User: The target is the maltose acetyltransferase domain-containing protein of Lactobacillus intestinalis.

Target sequence: MDSDLEKMLAGQPHNPASPVLSQMSQLAHRLCRDYSLHTETDKVERDAILDKLFPDHKDGIHVQGPVNVDYGKFTHIGKEFFANFNFTVLDGASVTIGDNVCVGLM

Starting nanobody, numbered sequentially along its chain: DVQLVESGGGVVQPGGSLRLSCVASGYSDDIFFAGWYRQAPGKEREKVAHIVGGTYIRYADSAKGRFTISRDESKNTVYLQMNSLRPEDTAAYYCRAELLTDYDDYWGQGTLVTVSS

This is the structural model for those sequences.
Amino acid sequence: MDSDLEKMLAGQPHNPASPVLSQMSQLAHRLCRDYSLHTETDKVERDAILDKLFPDHKDGIHVQGPVNVDYGKFTHIGKEFFANFNFTVLDGASVTIGDNVCVGLM
Amino acid sequence: DVQLVESGGGVVQPGGSLRLSCVASGYSDDIFFAGWYRQAPGKEREKVAHIVGGTYIRYADSAKGRFTISRDESKNTVYLQMNSLRPEDTAAYYCRAELLTDYDDYWGQGTLVTVSS
């Protein structure tokens, strides 16, 4: 495992500009952009992106978009999660969201 | 290229057990997400269980209490122990993986499980 990635997940000082962390962040940001370019009628495509972006999620996830994350992989999402516009997660440390959570500007 | 090969499927009577294995190869990165999915004839593919980061394990309601996902990192293998099998568990079972430092998903070709008397 990459040293800076290991340190980051352990809550220790690390270099966020390391090649590994930078590449992961860039890939996650690309997925976020792709998600924002699909409309709600593109459900299959949007769900596939959410599966890659947030691999640890349970059933019933809804993300209105746009979405912004540092990585996505370190965000853990429970059942029936609803996010309104501009959902943003800075998951440079593990973030856990429980069941039946609603987030957003409302 | 990443290769996922499932094995352990077969025909079993109701109440029986099977252990599925998914062997991963052809990669230079760690597996971050590993999961088992199934698809019965005429149905959509559904998640059965997954393990993320070695510590986040989740099961579909239909699998809770009967199925156990586990991972042996030394063998690059993910297991699904299936106990108390029922006819409705009959399906093709697929392994899915996502690597730690990329965001592509990889799928195996599947292994068939048939539960009938």
């Amino acid at each position: 495992m990459d040293s800076d990635l290991e340190k980051m997940l352990a809550g220790q000082p690390h270099n966020p500009a390391s090649p590994v962390l930078s590449q992961m962040s860039q890939l996650a940001h690309r997925l976020c952009r792709d998600y924002s370019l699909h409309t709600e009628t593109d459900k299959v495509e949007r769900d596939a992106i959410l599966d890659k972006l947030f691999p640890d999620h349970k059933d019933g996830i809804h993300v209105q978009g746009p979405v912004n994350v540092d990585y996505g992989k370190f965000t853990h999402i429970g059942k029936e999660f609803f996010a309104n516009f501009n959902f943003t997660v800075l998951d440079g440390a593990s973030v856990t969201i429980g069941d039946n959570v609603c987030v957003g500007l409302m | 290229d990443v290769q996922l090969v499932e094995s352990g499927g077969g025909v079993v009577q109701p109440g029986g057990s099977l252990r599925l294995s998914c062997v991963a190869s052809g990669y230079s990165d760690d597996i971050f997400f590993a999961g088992w999915y199934r698809q019965a004839p005429g149905k959509e593919r559904e998640k059965v269980a997954h393990i993320v980061g070695g510590t986040y394990i989740r099961y579909a309601d239909s699998a809770k209490g009967r199925f156990t996902i586990s991972r042996d990192e030394s063998k690059n293998t993910v297991y699904l122990q299936m106990n108390s099998l029922r006819p409705e568990d009959t399906a093709a079972y697929y392994c899915r993986a996502e690597l730690l430092t990329d965001y592509d998903d990889y799928w195996g070709q599947g292994t068939l499980v048939t539960v009938s008397s």

Expert: All structures and binding effects here are computed predictions, not experimental measurements.

User: Does the variant with phenylalanine in place of Tyr103 retain less predicted affinity than the starting design?

Expert: Yes, far less, so the start remains the template. In CDR3, Tyr103 lies against the target's Met24, Leu27, Ala28, Leu31 and Lys73 and hydrogen-bonds to its Tyr71 backbone. Phenylalanine lacks only the hydroxyl, yet no reliable pose emerges, suggesting that this bond anchors the ring.

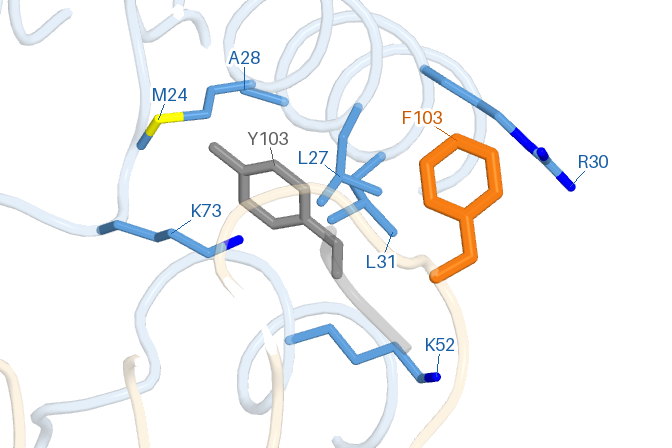
Phenylalanine in place of Tyr103 near the target's Leu27 and Lys73, with the old side chain gray, the new one orange and target residues blue. The close-ups each come from a single predicted structure, whose polar contacts are dashed; the text goes by what most predictions agree on, which may be fewer bonds.

User: Should I expect tyrosine in place of His50 to leave binding intact, or change it?

Expert: Change it for the worse, by prediction. This CDR2 histidine hydrogen-bonds to the target's Asp56. Tyrosine instead rests on Pro55 and Asp56 and bonds to the Lys73 backbone. The pose shifts, perhaps to fit the longer side chain, and the binder's Phe32 and Val52 each lose a contact.

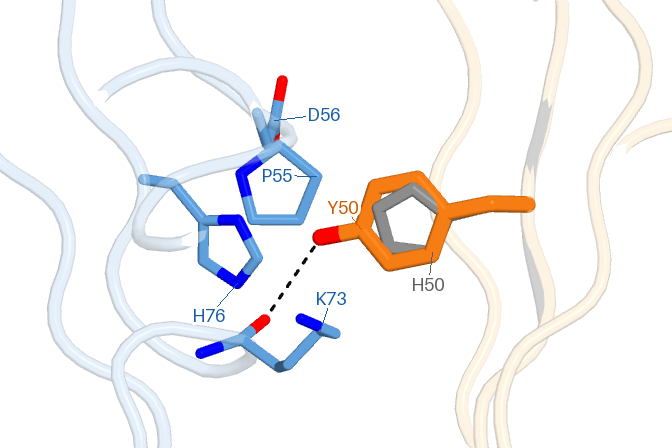
Tyrosine in place of His50, with the target's Pro55, Asp56 and Lys73.

User: Assess whether histidines in place of both Tyr56 and Tyr103 damage binding.

Expert: They do; predicted binding suffers badly. In CDR2, Tyr56 touches the target's His76 and hydrogen-bonds to its Ser94. The shorter histidines may not reach either tyrosine's partners, but there is no dependable pose to show this.

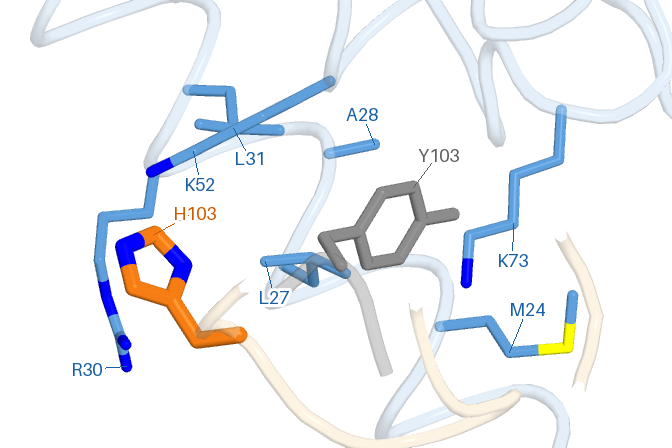
Histidine in place of Tyr103, with the target's Met24, Leu27 and Lys73.

User: Does phenylalanine in place of Thr101, with glutamate in place of Tyr103, improve recognition?

Expert: No, predicted recognition worsens sharply, and the pose is unresolved. Both original CDR3 residues touch the target's Met24. A charge probably suits that greasy helix face poorly, though the added bulk at 101 may also matter.

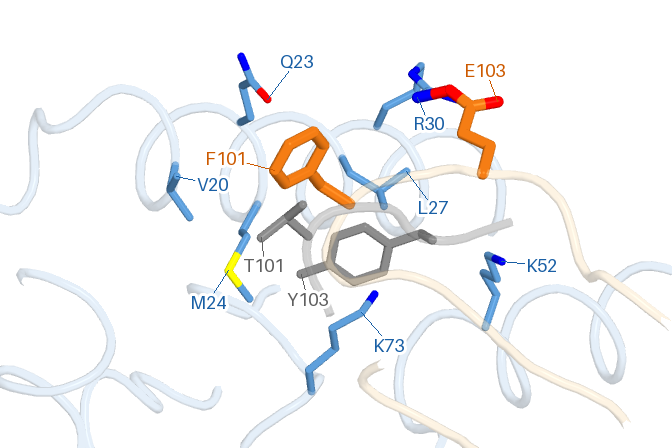
Phenylalanine in place of Thr101 and glutamate in place of Tyr103, with the target's Met24 and Leu27.

User: Does valine in place of Thr101, with arginine in place of Tyr103, leave binding intact?

Expert: No, it greatly impairs modelled binding, again without a trustworthy pose. Valine is about threonine's size, so suspicion falls on exchanging the ring for a flexible, charged chain.

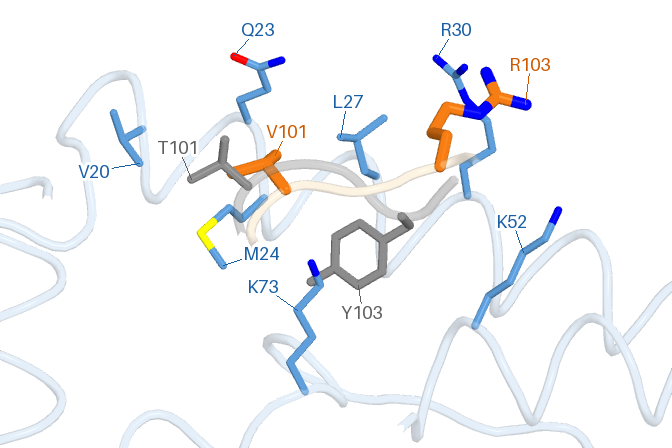
Valine in place of Thr101 and arginine in place of Tyr103, with the target's Met24 and Leu27.

User: Suppose the binder had phenylalanine in place of Asp30 and leucine in place of Phe32. What would happen?

Expert: Probably little change in binding, so the template stays. In CDR1, position 30 goes from grazing the target's Met1 to resting on it. Leucine keeps Phe32's contact with the target's Lys73 but trades Pro55 and Phe74 for Met24. The pose shifts and the binder's His50 loses its hydrogen bond, so gains and losses may cancel.

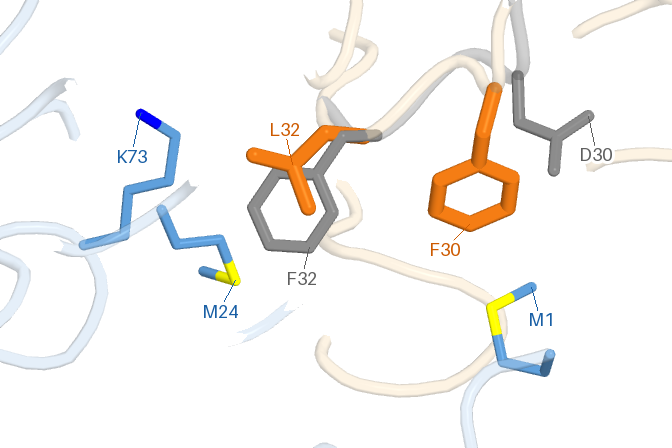
Phenylalanine in place of Asp30 and leucine in place of Phe32, with the target's Met1, Met24 and Lys73.

User: Does the variant with tyrosine in place of Phe33 and arginine in place of Tyr56 retain less affinity?

Expert: Yes, much less is predicted. Phe33, in CDR1, sits on the target's Pro55, where a hydroxyl might be unwelcome, and arginine removes the ring beside the target's His76. With no credible pose, the cause stays open.

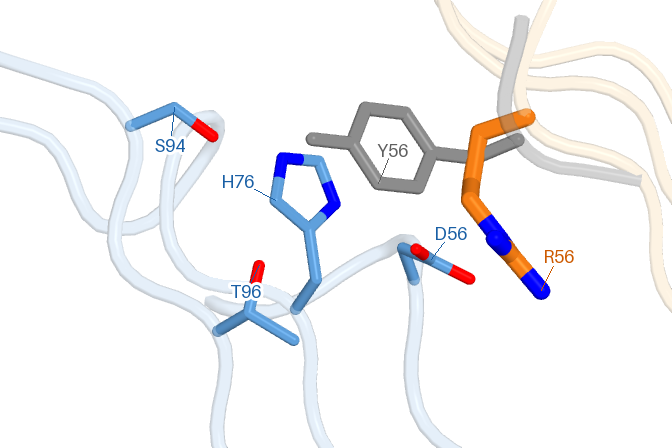
Arginine in place of Tyr56, with the target's Asp56, His76 and Ser94.

User: Should I expect methionine in place of Arg58, with proline in place of Leu100, to change binding?

Expert: Yes, much for the worse in the prediction. In CDR2, Arg58's salt bridge to the target's Asp56 gives way to a contact with His76. In CDR3, proline leaves the target's Met1 and Leu5 for Gln23 and may constrain the loop. The pose shifts, and either substitution could be responsible.

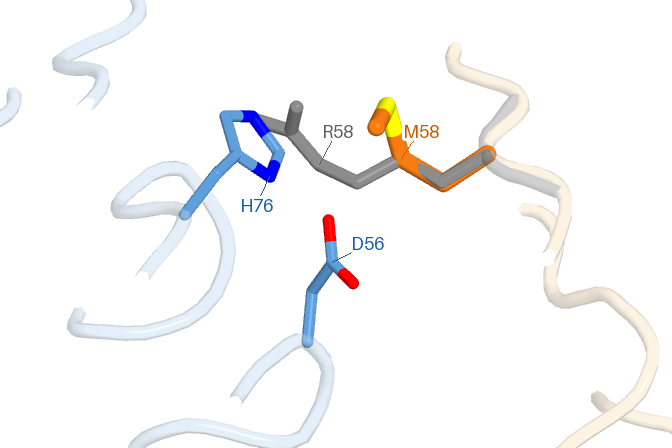
Methionine in place of Arg58, with the target's Asp56 and His76.

User: Assess whether aspartate in place of Gly53, with tryptophan in place of Leu99, damages binding.

Expert: It doesn't; predicted binding improves, and this becomes the template. Position 53, in CDR2, has no lasting target contact either way, and 99, in CDR3, keeps its backbone hydrogen bond to the target's Lys73. The binder's Asp105 gains the target's Lys52, while Tyr56 loses its bond to the target's Ser94. These contacts don't explain the gain.

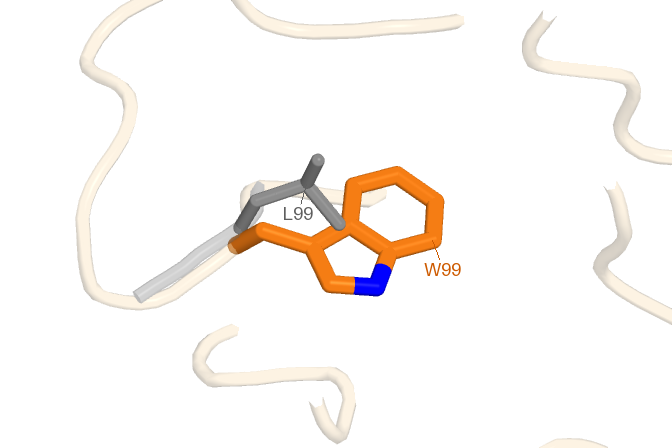
Tryptophan in place of Leu99, with no target residue near enough to draw.

User: Does isoleucine in place of Arg58, with histidine in place of Tyr103, improve recognition?

Expert: No, computed recognition falls steeply. Isoleucine touches the target's Asp56 and His76 but cannot form a salt bridge. Histidine keeps only Leu27 of the tyrosine's partners, and the shifted pose takes the binder's Phe32 off its usual patch.

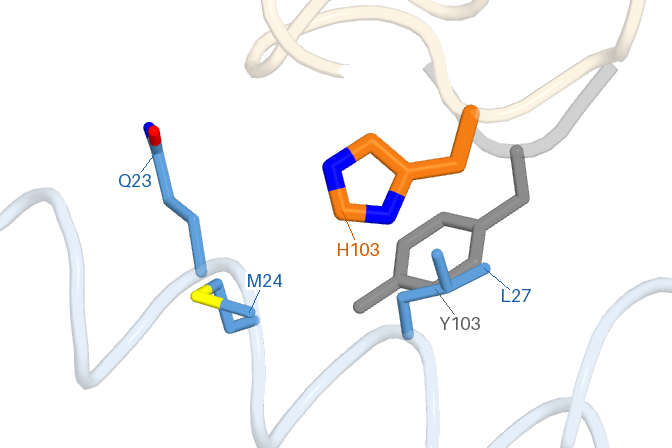
Histidine in place of Tyr103, with the target's Gln23, Met24 and Leu27.

User: Does aspartate in place of Glu98, with arginine in place of Tyr103, leave binding intact?

Expert: No, predicted binding is severely impaired, and the binder docks differently. CDR3's salt bridge at 98 moves from the target's Lys73 to Lys52. Arginine abandons the tyrosine's site and lands near the target's Arg33, where like charges probably repel.

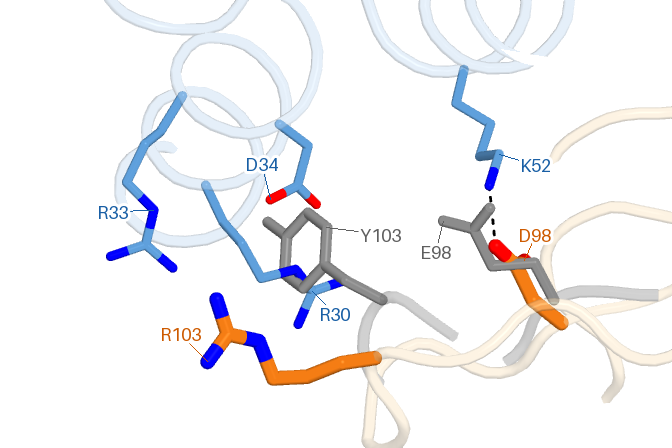
Aspartate in place of Glu98 and arginine in place of Tyr103, with the target's Arg33 and Lys52.

User: Suppose the binder had arginine in place of Tyr56 and glutamine in place of Glu98. What would happen?

Expert: Binding would likely improve, and both substitutions enter the template. Arginine keeps the contact with the target's His76 and adds a hydrogen bond to it. Glutamine gives up the salt bridge but hydrogen-bonds to the target's Lys73 and Lys52 backbone and touches Pro55. Unlike glutamate, its amide can donate to a backbone carbonyl. Neither substitution earns the credit alone, but arginine at 56 is evidently tolerable here, despite round seven.

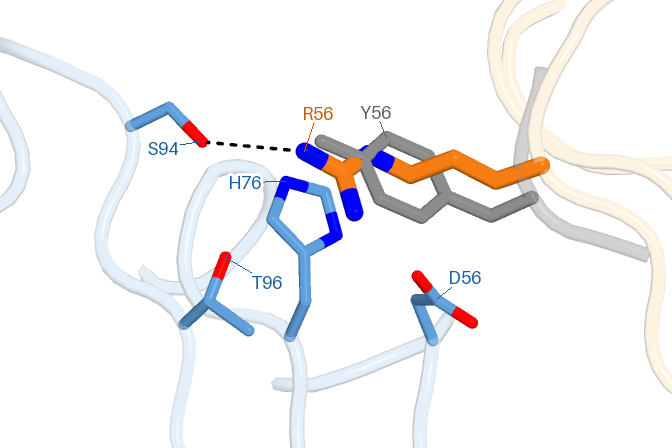
Arginine in place of Tyr56, with the target's Asp56, His76 and Ser94.

User: Does the variant with methionine in place of Val52 and tyrosine in place of Leu100 retain less affinity?

Expert: Yes, far less in the model. Methionine, in CDR2, touches the target's Asp56 as valine does. Tyrosine keeps the target's Leu5 and reaches Met1 and Leu9, but loses Phe74 and the backbone bond to Lys73. Its bulk may pry the loop away.

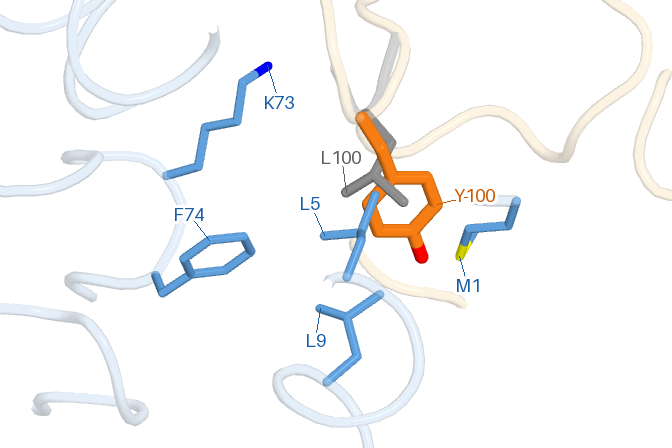
Tyrosine in place of Leu100, with the target's Leu5, Leu9, Lys73 and Phe74.

User: Should I expect tyrosine in place of Arg58 to leave binding intact, or change it?

Expert: Change it for the better, by prediction, so it joins the template. Arginine pairs with the target's Asp56 but sits close to its positive Lys58. Tyrosine lies against the target's Lys58, Asp59 and Lys79 and hydrogen-bonds to Asp59. Broader packing without the repulsion plausibly outweighs the lost salt bridge.

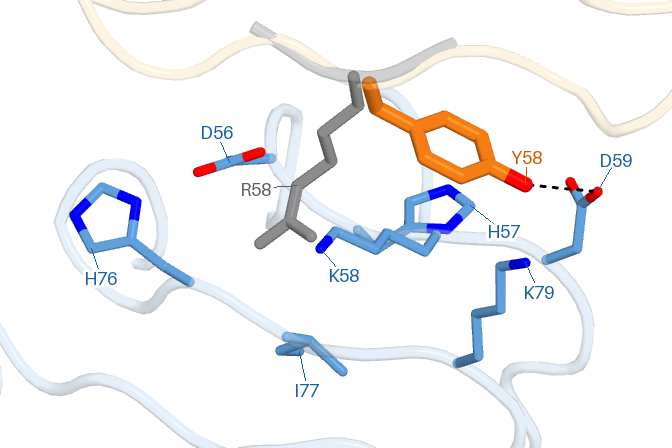
Tyrosine in place of Arg58, with the target's Asp56, Lys58, Asp59 and Lys79.

User: Assess whether tyrosine in place of Phe32, with isoleucine in place of Thr101, damages binding.

Expert: It doesn't; predicted binding is stable, and the template is unchanged. Tyrosine keeps the target's Pro55, Lys73 and Phe74, and isoleucine keeps Met24. A new hydrogen bond from tyrosine to the Lys73 backbone brings no evident net gain.

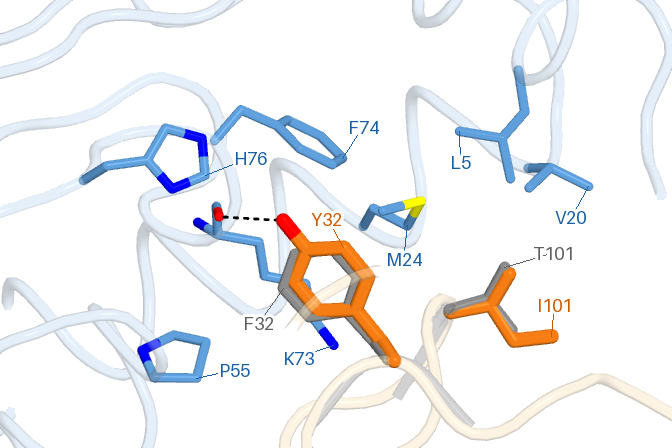
Tyrosine in place of Phe32 and isoleucine in place of Thr101, with the target's Met24, Pro55, Lys73 and Phe74.

User: Does arginine in place of Val52, with alanine in place of Asp105, improve recognition?

Expert: No, modelled recognition is far worse. Arginine keeps the target's Asp56 and adds His76 and a bond to the Lys73 backbone, while alanine, in CDR3, nearly loses the target's Lys52. The binder's Phe32, Tyr58 and Gln98 each shed a contact, possibly through crowding at 52.

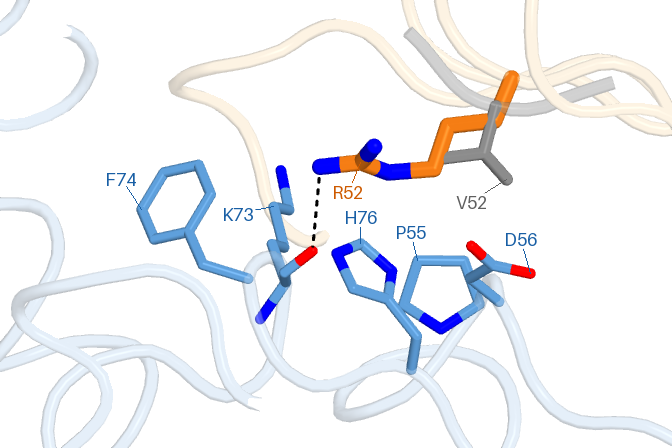
Arginine in place of Val52, with the target's Asp56, Lys73 and His76.

User: Do histidines in place of both Arg56 and Arg96 leave binding intact?

Expert: No, they impair predicted binding. In this template, Arg56 hydrogen-bonds to the target's His76 and Ser94, and Arg96, at the base of CDR3, to its Asp51 backbone. Histidine seems too short: it merely touches His76 from 56 and holds nothing steadily from 96.

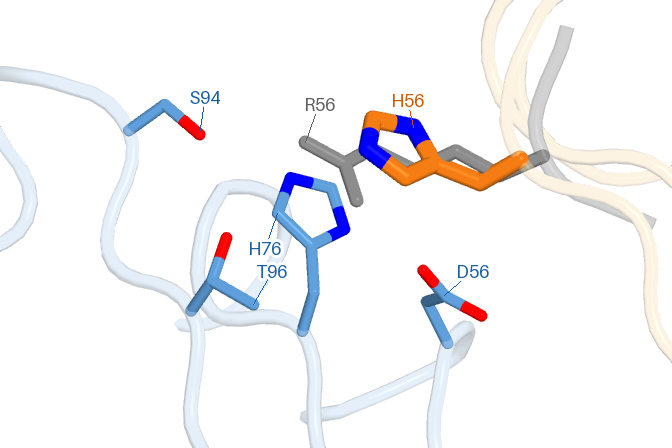
Histidine in place of Arg56, with the target's Asp56, His76 and Ser94.

User: Suppose the binder had serine in place of Tyr103. What would happen?

Expert: Binding would probably weaken. Serine touches only the target's Leu27, and its hydroxyl falls short of the Tyr71 backbone. The binder's Gln98 also loses its bond to the target's Lys73. The contacts don't explain why the drop is milder than with phenylalanine, though the templates differ.

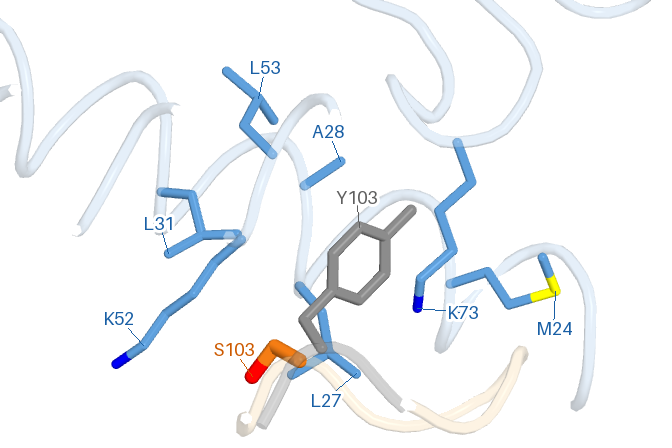
Serine in place of Tyr103, with the target's Met24, Leu27, Leu31 and Lys73.

User: Which design is best overall?

Expert: The template from round fourteen, which carries Asp53, Arg56, Tyr58, Gln98 and Trp99. It is predicted to bind far better than the start, with a confidently modelled interface.

Its sequence: DVQLVESGGGVVQPGGSLRLSCVASGYSDDIFFAGWYRQAPGKEREKVAHIVDGTRIYYADSAKGRFTISRDESKNTVYLQMNSLRPEDTAAYYCRAQWLTDYDDYWGQGTLVTVSS

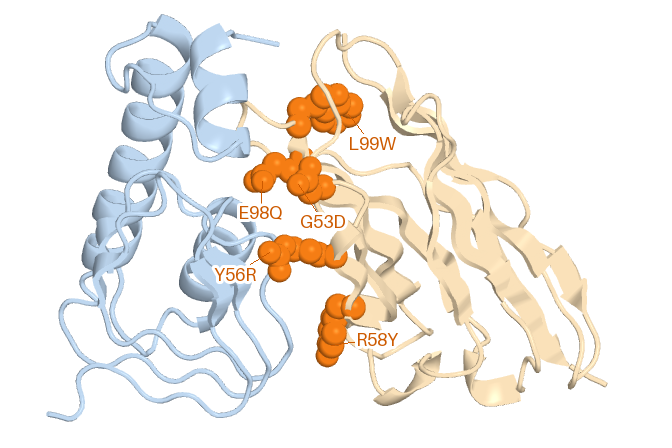
The final complex, with the target pale blue, the binder pale orange and side chains that differ from the start as orange spheres.

User: What does this target want from a binder?

Expert: The predictions favor tyrosine at binder position 103, with its ring on the target's helix from Met24 to Leu31 and its hydroxyl at the Tyr71 backbone. Every variant replacing it fares worse. Nearby, they favor an undisturbed CDR3 backbone bonding to the target's Lys73, leucine at 100, and an aromatic or other hydrophobic residue at 32 beside Phe33.

Along the target's polar stretch, they favor histidine at binder position 50 for Asp56, and tyrosine at 58 for Lys58, Asp59 and Lys79. Long hydrogen-bonding side chains at 56, 96 and 98 also look suitable, and Asp53 with Trp99 helps for unclear reasons, though all of these are tested only in pairs.

They argue against charged or smaller residues at 103 and tyrosine at 50 and, less certainly, against extra bulk at 52 or proline or tyrosine at 100.